Tuning a minibinder against lumazine synthase

The target is 6,7-dimethyl-8-ribityllumazine synthase from Burkholderia cenocepacia: MEIGQYQPNLEGDGLRIGIVQSRFNEPVCNGLADACVEELERLGVTGEDVLLVSVPGALEIPLALQKLAESGQFDALIALGAVIRGETYHFELVSNESGAGITRIGLDFNLPIANAVLTTENDEQAVARMTEKGRDAARVAVEMANLTMALDQLGDDEDEEEDEDDEEERA

The starting design is a 64-residue minibinder: RKTVSSEHRMRAREHRIRRKEIKESGIKTEETEAELEDLNKAIAEIYAEALGPDHKYPYNLGDL

Folding the sequences together gives this model.
């Protein structure tokens, strides 16, 4: 049986990306951000269409993402951070609440959010992973932005009516 | 929740791609600077359609 198959699209030209980076464990978070930004450039995203903001820690990421999502300016968002069990007394709480918050914002705003908040047992694991995870976050953001735009075309004829009552409303 | 439709995002994206092309060309004339201004205005109009006429968003995110 032959099926329709969408091919992943990593072309980043013209995409507008918002990034929230936590500052806790700065060497890891900076390593994530450096790798992420470098990969976005390789994918075709230009610096004028990238906003990077930082927050103290992973628990502050969801609110910053919500503010970026509310702006309507972005085609995808990226969360970068590190939560280290040996350095965080409340590892489970921080890991679970930040992850759940990030997921909720993406679904609430119908906006892809790549989650690159590392959760590791120690610093060495985080350093070992930061470069590839940062690159993967950029790829996820670009691919998901392209995928969601393509999937929205499955109902594009319905978008011509924008709303039945007013022109400016969008669900 | 206010969202920007994929149609609005695709239209704005086309303008940002053209903007990137002009800037990467390195050609700076009155014509290219006028086109850059027109592209930024077109992008702003797309977002005003999507989010309402009072929503003004920065075109260069580095200026925040």

The site spans loops, strands and helices of the target. It combines acidic residues, including Asp13, Glu48, Asp49, Asp75 and Asp152, with the basic Arg16 and the hydrophobic Leu51, Phe74 and Met149. The binder meets it mainly with its first helix and its C-terminal loop. All structures and binding effects described here are computed, with no measurement behind them. Each step mutates the running best, which at first is the starting design.

Q: Step 1 changes Ser5 to Thr and Arg13 to Lys. Binder Ser5 has no lasting contact, while Arg13 hydrogen-bonds to the target's Asn146 and the backbone of Glu11 and Asp13, and rests against its Gly14 and Leu15. Should we expect the binder to improve?

A: No, expect no meaningful change, and neither mutation is kept. Lysine loses the backbone bonds but still reaches target Gly14, Leu15 and Asn146, which may be enough.

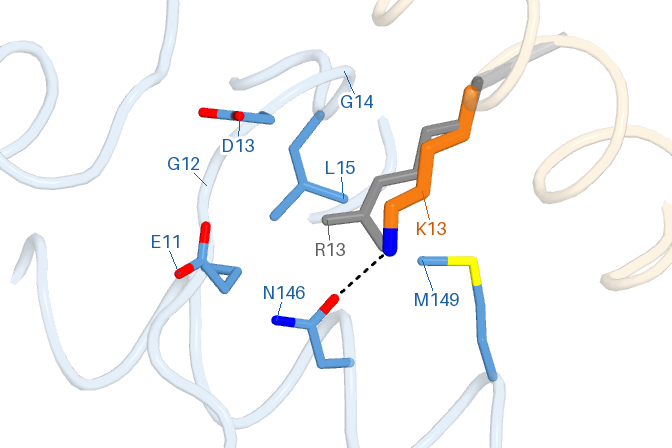
Arg13 to Lys, with the old side chain in gray, the new in orange, and target residues including Glu11, Asp13 and Asn146 in blue. Dashes in these pictures mark polar contacts in a single prediction; the text counts only contacts that most of the models share.

Q: Step 2 changes Lys2 to Ala and Tyr57 to Ile. Binder Lys2 has no stable partner, and Tyr57 grazes target Gln73. Is the pair harmful or helpful?

A: Neither, by prediction, so the running best stands. Neither new residue engages the target. Backbone hydrogen bonds from binder Pro58 and Leu61 disappear, apparently at little cost.

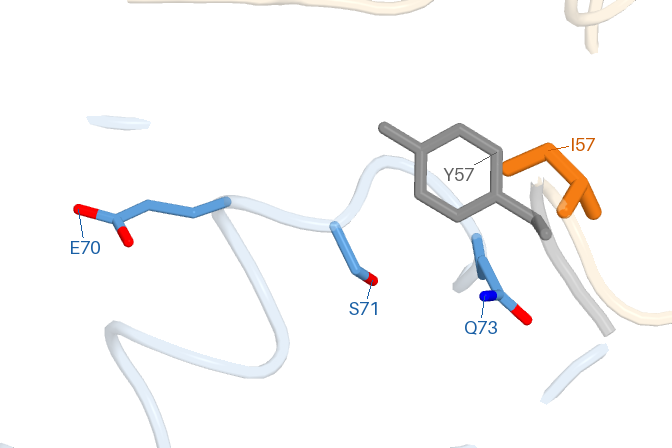
Tyr57 to Ile, with target Glu70, Ser71 and Gln73.

Q: Step 3 changes Arg16 to Asn and Arg19 to Asn. Binder Arg16 forms a salt bridge with target Asp75, bonds to the Gly14 backbone and lies against the target's own Arg16. Binder Arg19 pairs with target Glu48 and Asp49. Would this variant be preferred over the running best?

A: No, the running best is predicted to bind better. Asn16 keeps the Gly14 bond and adds one to target Asp49, but Asn19 loses touch, and binder Lys20 shifts from target Asp13 to Glu48. Short, neutral side chains probably cannot replace the salt bridges, though the two mutations' effects are not separated.

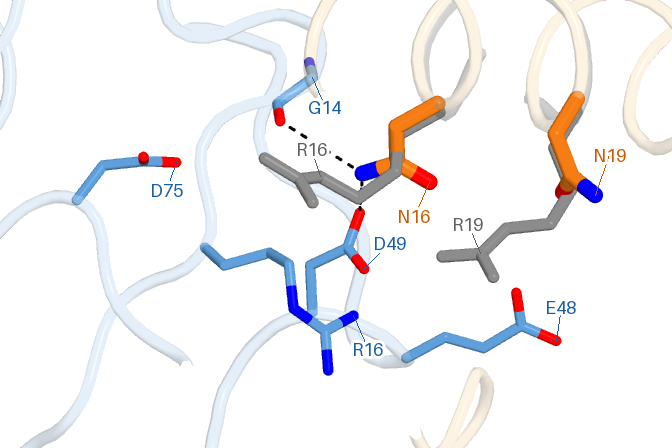
Arg16 to Asn and Arg19 to Asn, with target Gly14, Glu48, Asp49 and Asp75.

Q: Step 4 changes His8 to Gln and Tyr59 to Asn. Binder His8 makes no lasting contact, and Tyr59 brushes target Arg16 and Glu48. How does this variant stack up against the running best?

A: Ahead of it in predicted binding, and both mutations carry forward. Gln8 stays free, while Asn59 brushes the same residues plus target Asp49. Binder Lys56 gains a backbone hydrogen bond to target Gln73, and binder Val4 leaves target Gly72. The loop may settle better, but neither mutation can be credited alone.

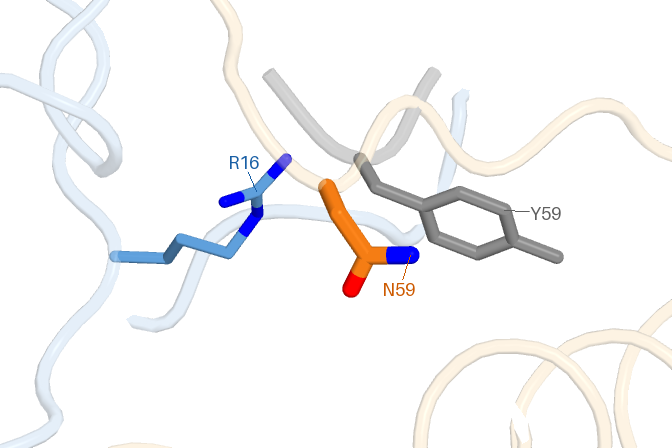
Tyr59 to Asn, with target Arg16.

Q: Step 5 changes Pro58 to Met, where the binder's backbone hydrogen-bonds to target Arg16. Does this give better affinity?

A: No, predicted affinity is about equal, and proline stays. Methionine preserves the bond, which needs no particular side chain, and a new contact between binder His55 and target Gln73 brings no clear benefit.

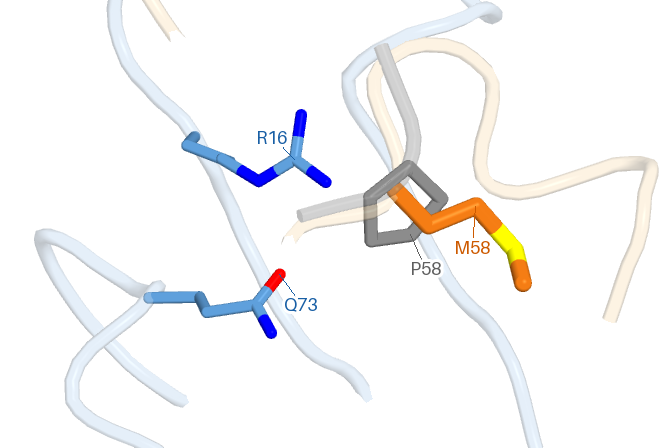
Pro58 to Met, with target Arg16 and Gln73.

Q: Step 6 changes Arg19 to Lys and Leu61 to Val. Binder Arg19 bridges to target Glu48 and Asp49. Binder Leu61 nestles among target Arg16, Asp49, Val50, Leu51 and Phe74, with a backbone bond to Glu48. Should we expect an improvement?

A: No, expect little change, and the pair is dropped. Lys19 retains only the Glu48 salt bridge, and Val61 touches only target Leu51. A new salt bridge from binder Arg9 to target Asp152 might compensate, but the contacts do not fully explain this tolerance.

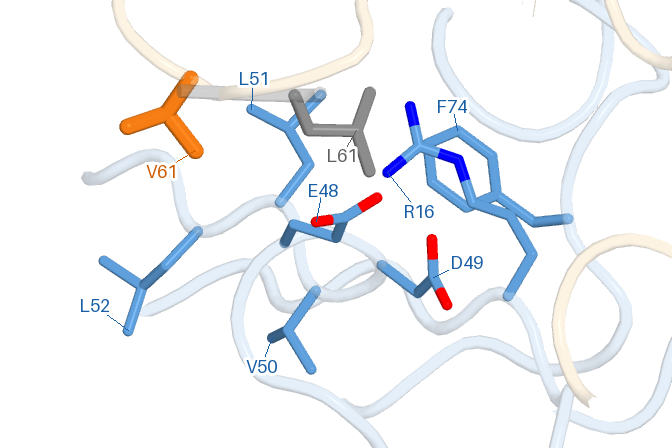
Leu61 to Val, with target Arg16, Val50, Leu51 and Phe74.

Q: Step 7 combines Arg19 to Lys with Tyr47 to Arg. Binder Arg19 pairs with target Glu48 and Asp49, while Tyr47, on the binder's second helix, skims target Gly72 and Gln73. Is this harmful or helpful?

A: Harmful, according to the prediction. Lys19 again holds only Glu48, and Arg47 leans on Gln73. Binder Arg9, Leu51 and Pro58 lose contacts with target Phe74, Gly72 and Arg16, respectively. Since Lys19 is tolerated in step 6, suspicion falls on position 47.

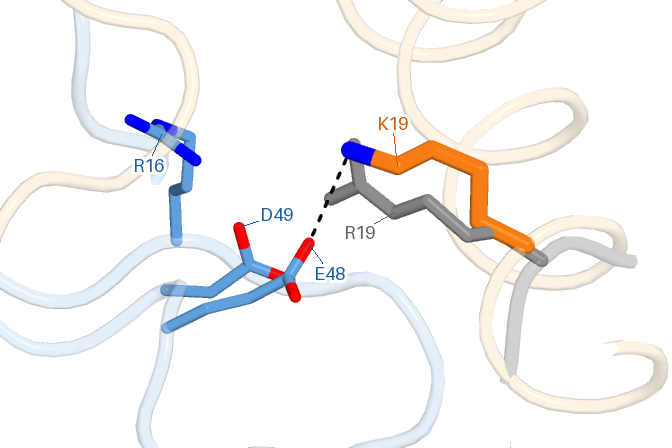
Arg19 to Lys, with target Arg16, Glu48 and Asp49.

Q: Step 8 changes Arg9 to Tyr and Lys56 to Met. Binder Arg9 forms a salt bridge with target Asp75, bonds to the Phe74 backbone and touches Met149. Binder Lys56 bonds through its backbone to target Gln73. Would this variant be preferred?

A: No, the running best binds better in the model. Met56 keeps its backbone bond, whereas Tyr9 trades the arginine's contacts for a bond to the target's Gly72 backbone. Losing arginine's charge and reach is the likelier cause.

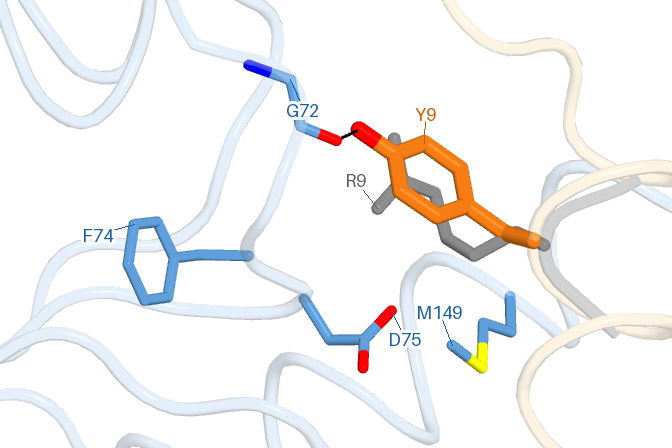
Arg9 to Tyr, with target Gly72, Phe74, Asp75 and Met149.

Q: Step 9 changes Asn60 to Asp, at a binder loop position resting against target Glu48. How does it stack up against the running best?

A: Ahead of it in predicted binding, so Asp60 carries forward. It still touches Glu48, now putting two negative charges close together, which does not explain a gain. Binder Tyr47 settles onto target Gln73, so the benefit may be indirect.

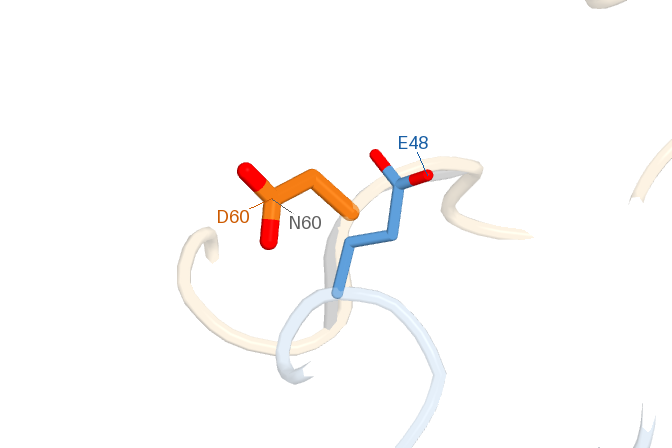
Asn60 to Asp, with target Glu48.

Q: Step 10 changes Lys20 to Phe. This first-helix lysine forms a salt bridge with target Asp13, bonds to the Gly44 backbone and lies against Thr46. Does the mutation give better affinity?

A: No, predicted affinity is far poorer. Phe20 keeps only the Thr46 contact. A nonpolar ring can neither pair with an acid nor donate a hydrogen bond, which probably accounts for the drop.

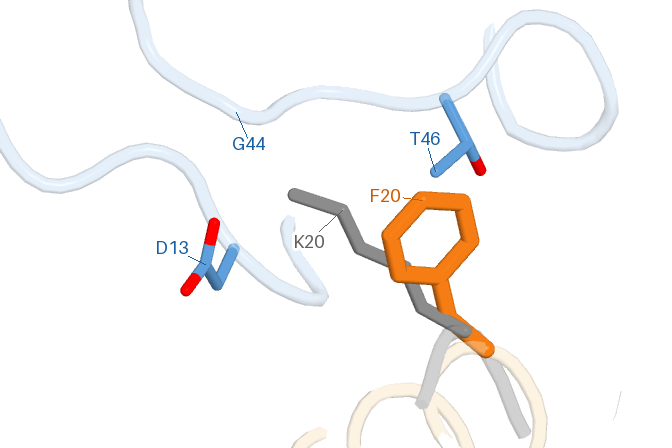
Lys20 to Phe, with target Asp13, Gly44 and Thr46.

Q: Step 11 changes Lys2 to Glu and Arg13 to Phe. Binder Lys2 is unengaged, while Arg13 bonds to target Glu11, Asp13 and Asn146 and touches Gly14, Leu15 and Met149. Should we expect the binder to improve?

A: No, expect a steep decline. Glu2 finds no partner, and Phe13 keeps the packing but none of the hydrogen bonds. Given that lysine is tolerated, position 13 seems to want a positively charged hydrogen-bond donor, although the charge reversal at position 2 could contribute.

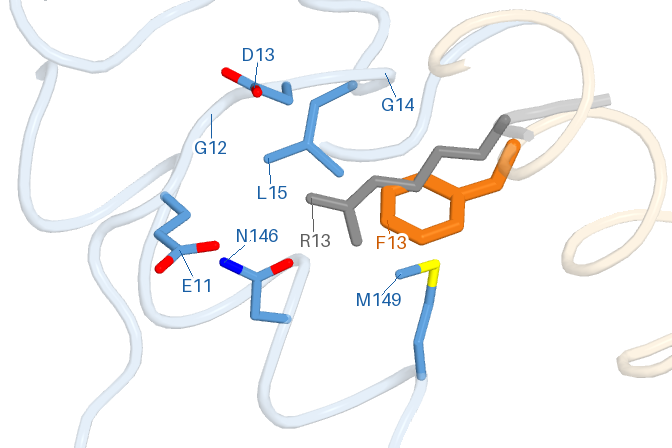
Arg13 to Phe, with target Glu11, Asp13, Asn146 and Met149.

Q: Step 12 changes Tyr47 to Val, where the binder's ring now rests on target Gln73. Is that harmful or helpful?

A: Very harmful, the prediction says. Val47 only grazes target Ser71 and Gly72. Binder Leu51 leaves target Gly72 and binder Arg9 loses its bridge to target Asp75, while the binder's N-terminal end gains contacts. The aromatic ring may help seat the whole binder, which would also fit the decline with arginine here.

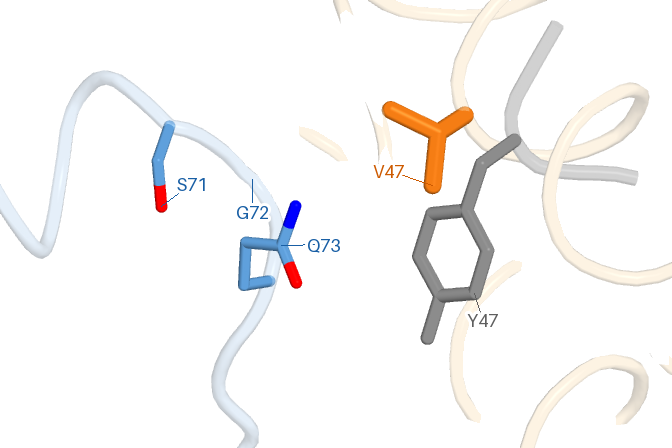
Tyr47 to Val, with target Ser71, Gly72 and Gln73.

Q: Step 13 changes Glu7 to Ser and Gly62 to Ser, two binder positions without lasting target contacts. Would this variant be preferred?

A: No, neither design is predicted to bind better, and the running best stays. Both serines remain unengaged, which likely explains the tie.

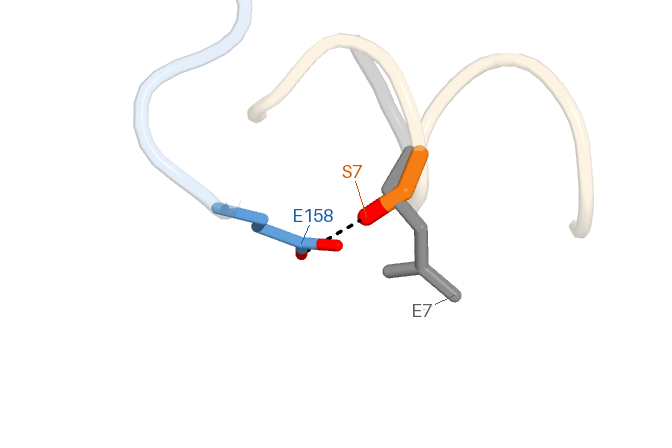
Glu7 to Ser, with target Glu158.

Q: Step 14 changes Arg9 to Lys and Leu61 to Ala. Binder Arg9 now bridges to target Asp75 and Asp152 and touches Met149, while binder Leu61 covers the patch around target Leu51 and Phe74. How does this variant stack up?

A: Behind the running best in predicted binding. Lys9 only brushes target Phe74 and Asp75, and Ala61 scarcely reaches target Leu51. Charge alone may be insufficient at position 9, but lost hydrophobic packing at 61 could also be responsible.

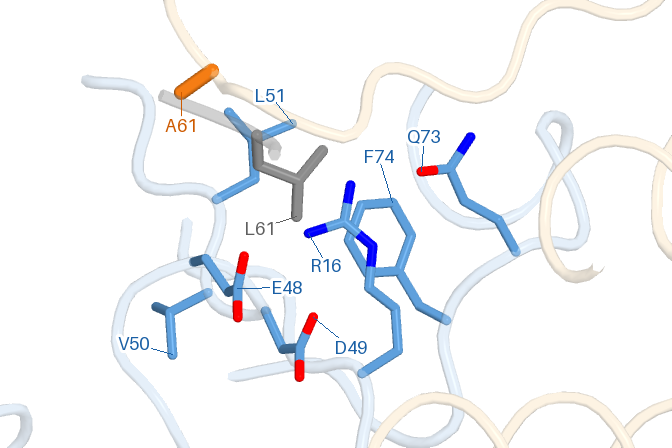
Leu61 to Ala, with target Arg16, Val50, Leu51 and Phe74.

Q: Step 15 changes Arg16 to Tyr. This binder arginine pairs with target Asp75, bonds to the Gly14 backbone and lies against target Arg16. Does tyrosine give better affinity?

A: No, computed affinity is much poorer. Tyr16 touches target Gly14 and hydrogen-bonds to target Arg16, but the salt bridge and the Gly14 bond are gone. Asparagine also forfeits Asp75 in step 3, suggesting that this charge pair matters.

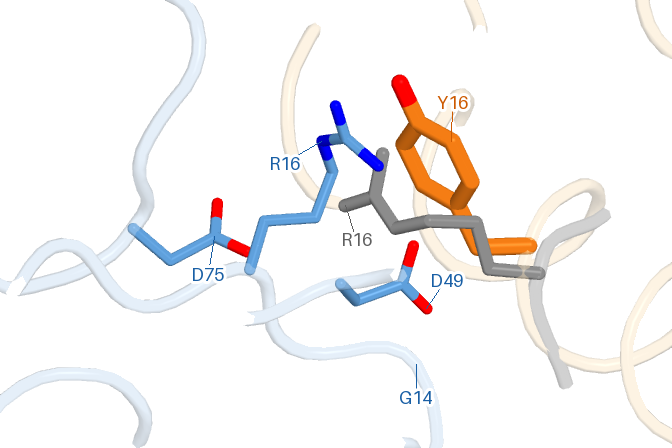
Arg16 to Tyr, with target Gly14, Arg16, Asp49 and Asp75.

Q: Step 16 changes Lys2 to Ala alone, at a binder loop position with no stable partner. Should we expect an improvement?

A: No, expect no meaningful change, and lysine stays. Alanine makes no lasting contact either, consistent with step 2.

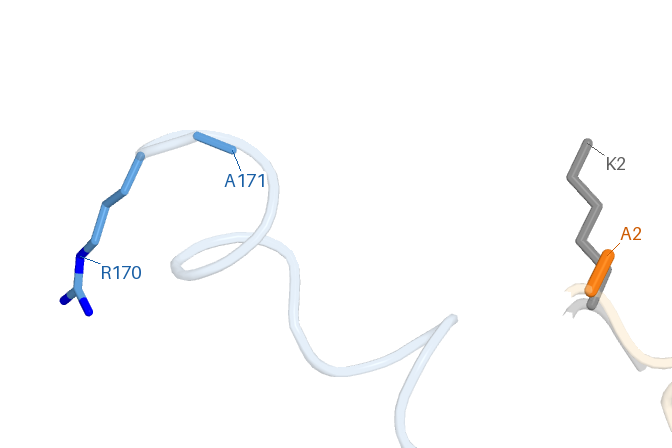
Lys2 to Ala, with target Arg170 and Ala171.

The best design overall comes from step 9. It carries His8 to Gln, Tyr59 to Asn and Asn60 to Asp, and is predicted to bind far better than the start, with a confidently modelled interface.

Its sequence is: RKTVSSEQRMRAREHRIRRKEIKESGIKTEETEAELEDLNKAIAEIYAEALGPDHKYPNDLGDL

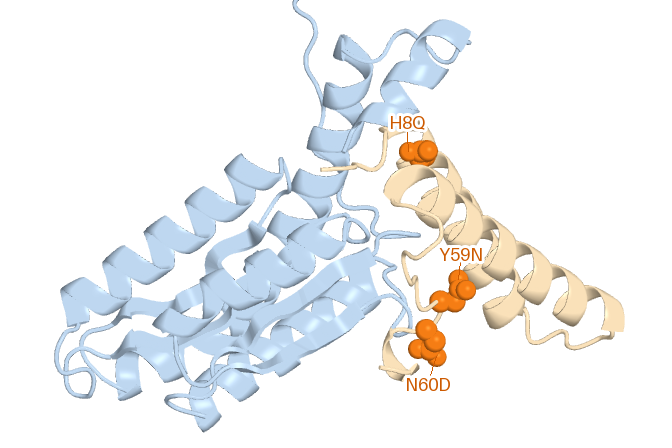
The final complex, with the target in pale blue, the binder in pale orange and the mutated side chains as orange spheres.

For this target, the predictions favor a binder helix lined with long, positively charged side chains: Arg9 facing target Asp75 and Asp152, arginine or lysine at 13 facing target Asn146, Arg16 facing target Asp75, and Lys20 facing target Asp13. They also favor Tyr47 on the second helix, against target Gln73. The predicted gains come from the edge of the interface, with Gln8 and Asn59 as a pair and then Asp60.

Binder Arg19 and Leu61 tolerate a joint change to lysine and valine, but variants that include Asn19 or Ala61 fall behind, so a basic residue at 19 and a branched hydrophobic one at 61 look safest. Above all, the predictions argue against shrinking Tyr47 to valine and against putting aromatic rings in place of the basic residues at 9, 13, 16 and 20.